Substitutions in an antibody Fv modelled against a HicA family toxin

A helical lysine stands out at the binding site, where the starting antibody places both an acidic and a basic side chain beside it. It belongs to the target, a type II toxin-antitoxin system HicA family toxin from an Actinomycetes bacterium. All structures and binding outcomes described here are computed predictions, not measurements.

Target sequence: MTEPIHLNNHHRETLKKIFSHPTNHNIEWVKAESLLASVGTVHEEHNGHVKITVGERNETLHRPRHKDIDPEMVVLLRKMLTEAGITPDTIEKSGK

Starting Fv: VH: EVQLVESGGVLVKPGGSLKLSCAASGFNFSIYYASWVRQTPEKRLEWVATINTDGSKTYYTDDVKGRFTVSRDNARNNLFLQMSHLRSEDTGIYYCSRDEVGGIHEFWGRGTTLTVSS VL: DIQMTQSPTSLSVSVGETVTITCRISENIRSVVAWYQQKEGKSPQLLVYATKILADGVPSRFSGSGSGTQYSLKINSLQSEDFGNYYCQHEGFGSGTFGGGTKVEIK

Binder residues carry the label HC (heavy chain) or LC (light chain), and residues without either label belong to the target. Numbering is sequential along each chain and follows no antibody scheme. Each variant is made from and compared with the reference, the best design up to that point.

In the starting model, target Lys79 forms a salt bridge with HC Glu106 and lies close to HC Arg98. The heavy chain also reaches Phe19, His21, Thr82, Asp89 and Lys93. The light chain meets loop residues Thr23 and His25 and the helical face from Pro71 to Lys79.

(1) Versus the reference, LC E91S is predicted to bind far worse. LC Glu91, in CDR-L3, rests against Thr23, hydrogen bonds to its side chain and backbone, and forms a salt bridge with Arg78. The variant cannot be placed reliably on the target, so its contacts are unknown. Serine is uncharged and probably too short to link the target's loop and helix as glutamate does. The starting design remains the reference.

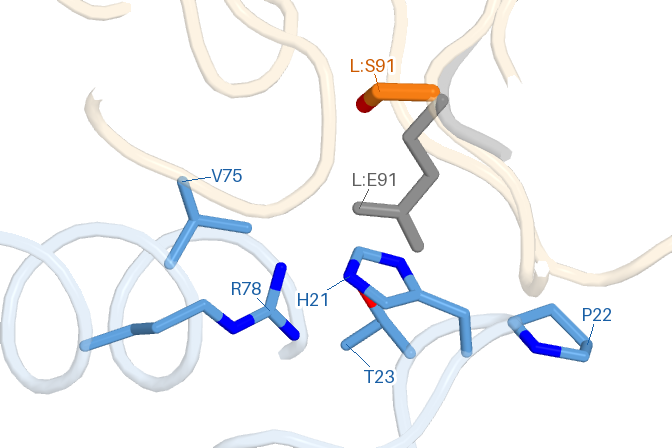
LC E91S laid onto the earlier design's pose, with the old side chain in gray, the new one in orange, and target His21, Pro22, Thr23, Val75 and Arg78 in blue. In every panel, a dashed line is a polar contact in that particular model; the text goes by what most predictions agree on, which may be fewer bonds.

(2) For the HC Y33K/R98Y variant, predicted affinity falls steeply. In the reference, HC Tyr33 of CDR-H1 hydrogen bonds to Asp89, and HC Arg98 of CDR-H3 holds a positive charge near Lys79. In principle, a lysine could pair with Asp89 and a tyrosine could relieve the repulsion, but no dependable binding geometry emerges to support either idea. The loss cannot be assigned to one substitution, and both are discarded.

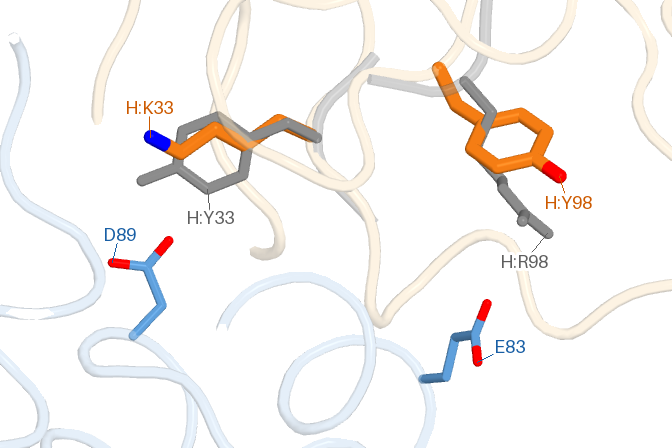
HC Y33K/R98Y with target Glu83 and Asp89.

(3) The modelled grip of the LC R30L variant on the target loosens. LC Arg30, in CDR-L1, lies against His25 and makes a backbone hydrogen bond with it. Where the leucine variant sits is uncertain. A shorter, branched side chain may be less able to lie along the histidine ring, and arginine is retained.

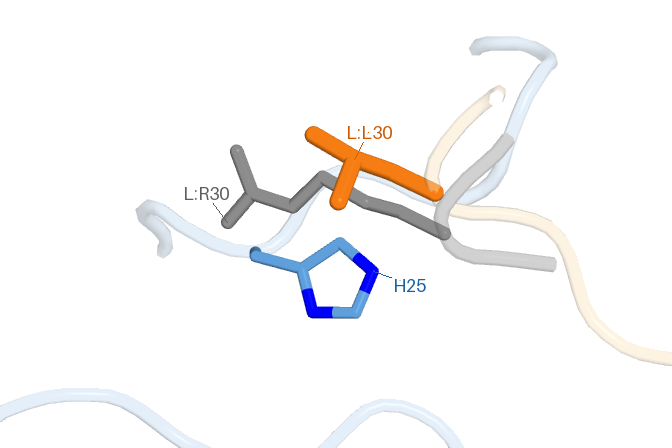
LC R30L with target His25.

(4) With HC Y32F, computed affinity is about maintained. HC Tyr32 of CDR-H1 contacts Thr82, and phenylalanine contacts both Thr82 and Glu83, which suggests that the hydroxyl is dispensable. Elsewhere, HC Glu100 comes near the similarly charged Glu83, while packing is lost between HC Val101 and His21 and between LC Glu91 and Thr23. The gains and losses may offset each other. The reference is unchanged.

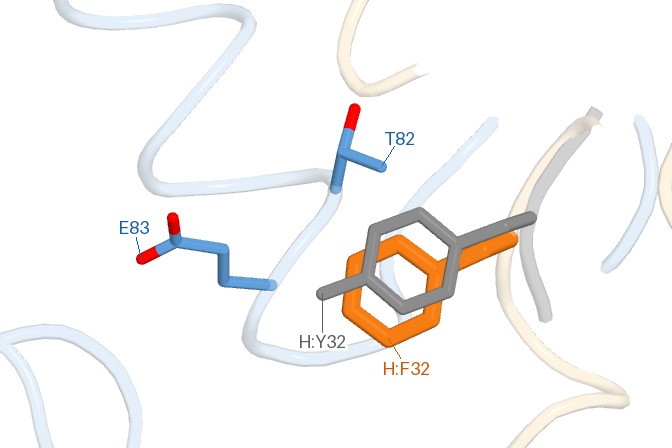
HC Y32F with target Thr82 and Glu83.

(5) For LC I53P, the predicted binding outlook is strongly negative. LC Ile53 of CDR-L2 only grazes Glu72 and Leu76, and the variant gives no trustworthy complex, so direct contacts do not explain the size of the effect. Proline restricts the backbone and removes an amide hydrogen, which could distort the loop that presents LC Ala50 and LC Lys52 to Glu72. Isoleucine stays.

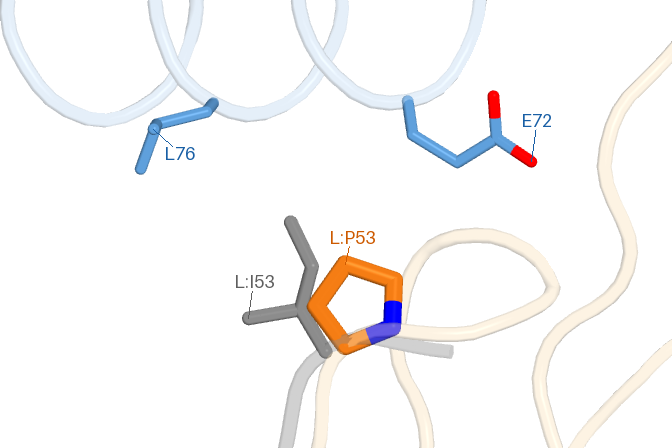
LC I53P with target Glu72 and Leu76.

(6) The LC E91Q substitution is expected to leave the Fv less able to bind. Glutamine has roughly the reach of the glutamate that engages Thr23 and Arg78 and can still hydrogen bond, but it lacks the charge. The variant's placement is too uncertain to show which contacts survive. Because the penalty is smaller than with serine, both length and charge plausibly contribute, and glutamate is kept.

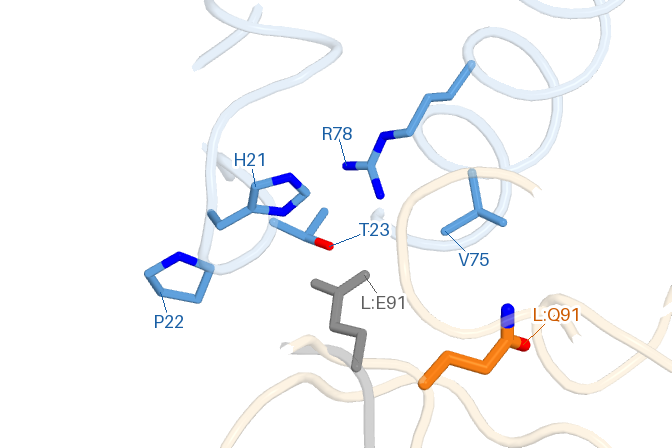
LC E91Q with target His21, Pro22, Thr23, Val75 and Arg78.

(7) Versus the reference, HC I31L is predicted to bind about equally well. HC Ile31 of CDR-H1 makes only glancing contact with Thr82, Glu83 and Gly85. Leucine settles against Gly85, and HC Arg98 is no longer close to Lys79, yet no clear benefit follows. This peripheral position appears to accept either isomer. The substitution is not carried forward.

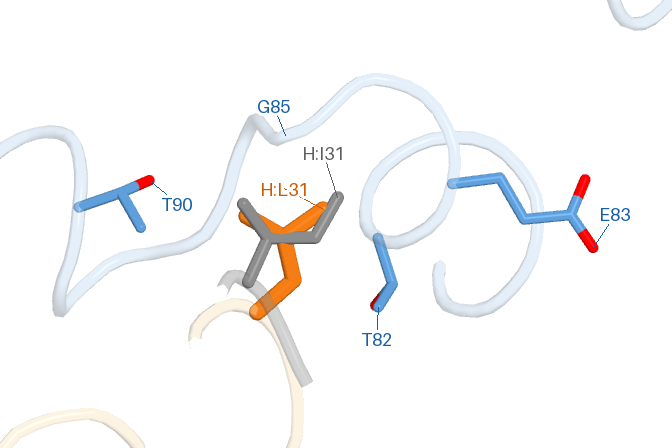
HC I31L with target Thr82, Glu83, Gly85 and Thr90.

(8) For the HC E100I variant, predicted affinity rises sharply. HC Glu100 of CDR-H3 merely brushes Arg78 and Lys79 and forms a salt bridge with neither. Isoleucine packs against Lys79, presumably using the hydrocarbon part of the lysine, and may also spare the cost of desolvating an unpaired carboxylate. Elsewhere, LC Asp56 gains a salt bridge with Arg57, and LC Glu91 loses its packing against Thr23. This variant becomes the reference.

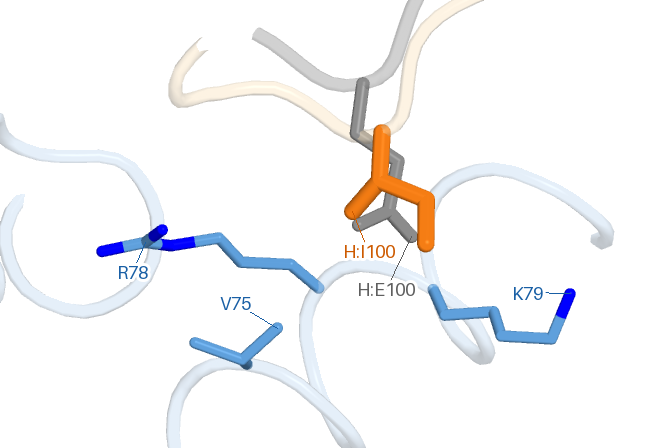
HC E100I with target Val75, Arg78 and Lys79.

(9) The modelled grip of the HC Y32N/LC R30M variant weakens. Asparagine at HC 32 scarcely reaches Thr82, on which the tyrosine rests. Methionine at LC 30 still lies against His25 but lacks the backbone hydrogen bond seen with arginine. HC Asp54 also approaches Asp89, bringing negative charges together. Any of these changes could contribute, and neither substitution is kept.

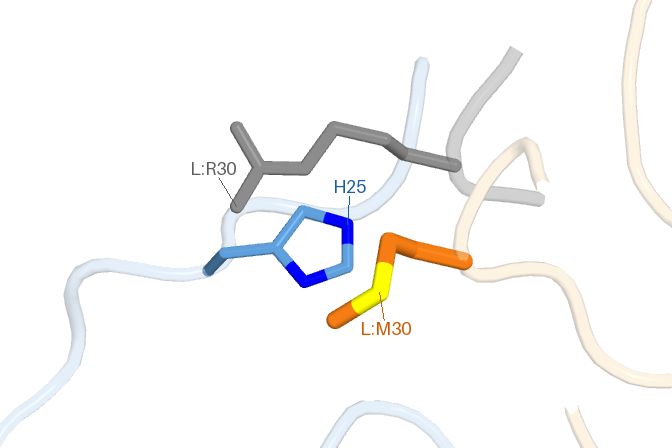
LC R30M with target His25.

(10) With HC T53H, computed affinity worsens. In the current reference, HC Thr53 of CDR-H2 both hydrogen bonds to Asp89 and packs against it. Histidine does the same, and HC Val101 adds contact with Arg78, so the contacts do not account for the decline. The larger ring may simply be harder to accommodate beside this target loop. Threonine is retained.

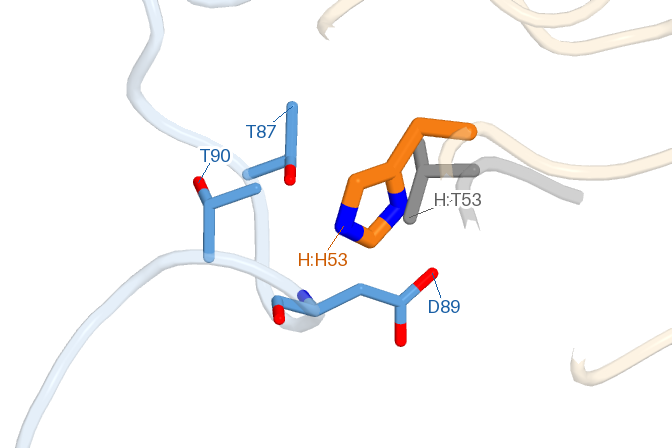
HC T53H with target Thr87, Asp89 and Thr90.

(11) For HC Y32H, the predicted binding outlook is roughly neutral. Histidine gives up most of the tyrosine's contact with Thr82 without an evident penalty, so that packing appears not to be essential. This also cautions against blaming the result of variant 9 on the Thr82 contact alone. The reference is unchanged.

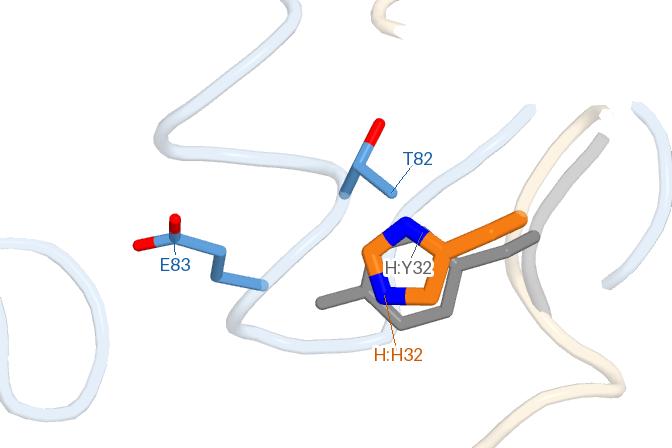
HC Y32H with target Thr82 and Glu83.

(12) The HC V101Y/LC D56E variant is expected to be less able to bind. In the reference, HC Val101 of CDR-H3 sits against Phe19 and makes a backbone hydrogen bond with Arg78. Tyrosine preserves both interactions and adds packing against Arg78, while HC Tyr33 regains its hydrogen bond to Asp89. In CDR-L2, LC Asp56 pairs with Arg57 and lies near the acidic Glu83, whereas glutamate finds no consistent partner. The lost salt bridge and the added bulk at HC 101 are both possible causes, and both substitutions are dropped.

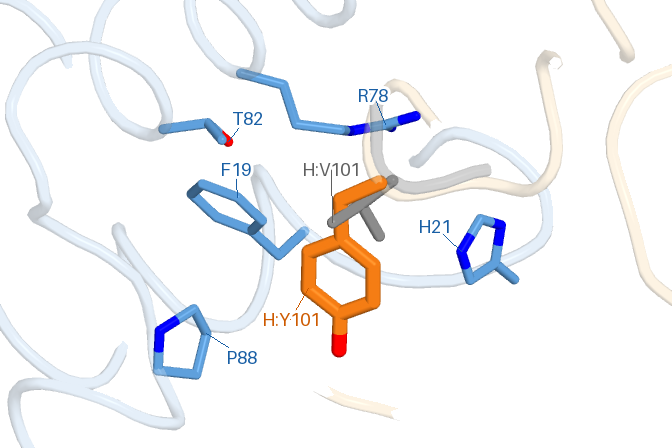
HC V101Y with target Phe19, His21, Arg78, Thr82 and Pro88.

(13) Versus the reference, HC V101L is predicted to bind worse. Leucine keeps the valine's contact with Phe19 and the backbone hydrogen bond with Arg78, and it also reaches His21, so no lost contact explains the result. Taken with the tyrosine variant, it suggests that this site prefers a compact, beta-branched residue to a larger one. Valine stays.

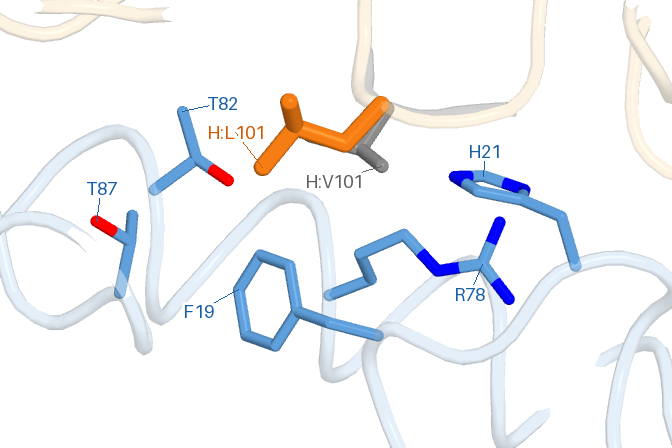
HC V101L with target Phe19, His21, Arg78, Thr82 and Thr87.

(14) For the HC Y32W/LC T51N variant, predicted affinity rises. Tryptophan extends the contact at HC 32 from Thr82 to Glu83 as well. At LC 51 in CDR-L2, threonine and asparagine alike only skim Glu72, while LC Glu91 gains packing against His21. The broad indole ring is a plausible contributor, but phenylalanine reaches the same residues without a gain, and neither substitution is tested alone. Both are carried into the new reference.

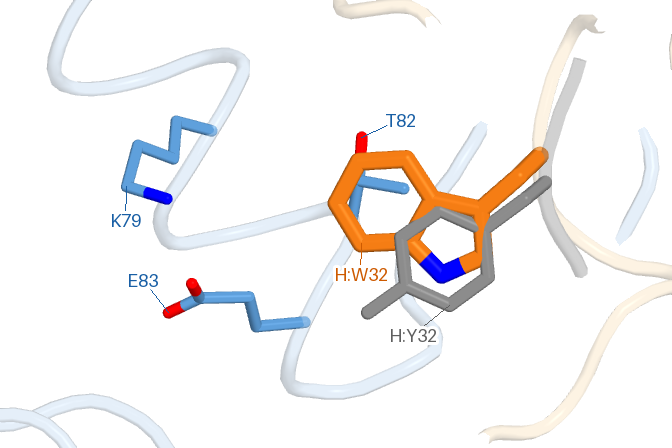
HC Y32W with target Lys79, Thr82 and Glu83.

(15) The modelled grip of the LC Y49T/G92R variant loosens greatly. The framework residue LC Tyr49 covers Val75, which the shorter threonine hardly reaches. In CDR-L3, LC Gly92 lies at the edge of His21, and arginine makes only marginal contact with His21 and Pro22. A new backbone hydrogen bond between LC Phe93 and His21 evidently does not compensate. Uncovering Val75, losing the glycine's flexibility, or both may be responsible, and neither substitution is adopted.

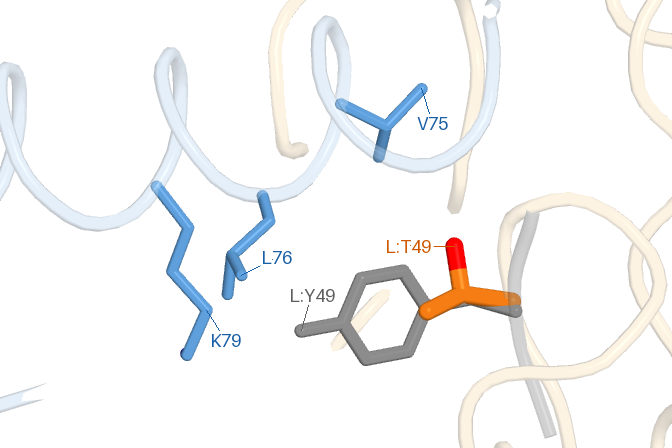
LC Y49T with target Val75, Leu76 and Lys79.

The best design overall is variant 14, which carries HC Y32W/E100I and LC T51N. It is predicted to bind far better than the starting Fv, although confidence in its modelled interface is only moderate.

Final Fv: VH: EVQLVESGGVLVKPGGSLKLSCAASGFNFSIWYASWVRQTPEKRLEWVATINTDGSKTYYTDDVKGRFTVSRDNARNNLFLQMSHLRSEDTGIYYCSRDIVGGIHEFWGRGTTLTVSS VL: DIQMTQSPTSLSVSVGETVTITCRISENIRSVVAWYQQKEGKSPQLLVYANKILADGVPSRFSGSGSGTQYSLKINSLQSEDFGNYYCQHEGFGSGTFGGGTKVEIK

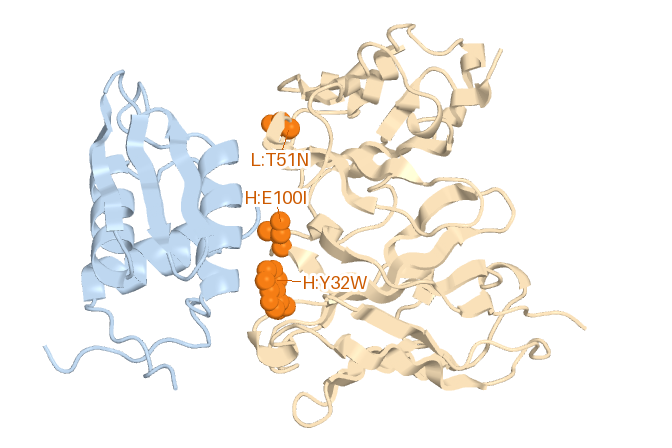
The whole final complex, with the target in pale blue, the binder in pale orange, and the side chains introduced by HC Y32W/E100I and LC T51N as orange spheres.

Against this target, the predictions favor nonpolar and aromatic cover along the helix from Val75 to Glu83. The clearest gain comes from isoleucine at HC 100 against Lys79, where a nearby positive charge does not make glutamate the better partner. The favored arrangement also has a compact valine at HC 101 against Phe19 and a tyrosine at LC 49 over Val75. HC 32 accepts several aromatic rings near Thr82, with tryptophan favored when accompanied by LC Asn51.

Around that surface, the predictions favor specific polar partners: glutamate at LC 91 for His21 and Thr23, arginine at LC 30 for His25, and threonine at HC 53 for Asp89. Salt bridges from LC Asp56 to Arg57 and from HC Glu106 to Lys79 are also present, though neither is tested in isolation. The predictions disfavor shortening or neutralizing LC 91, placing proline at LC 53, and enlarging HC 53 or HC 101 even when contacts are added, as well as the paired substitutions HC Y33K/R98Y and LC Y49T/G92R.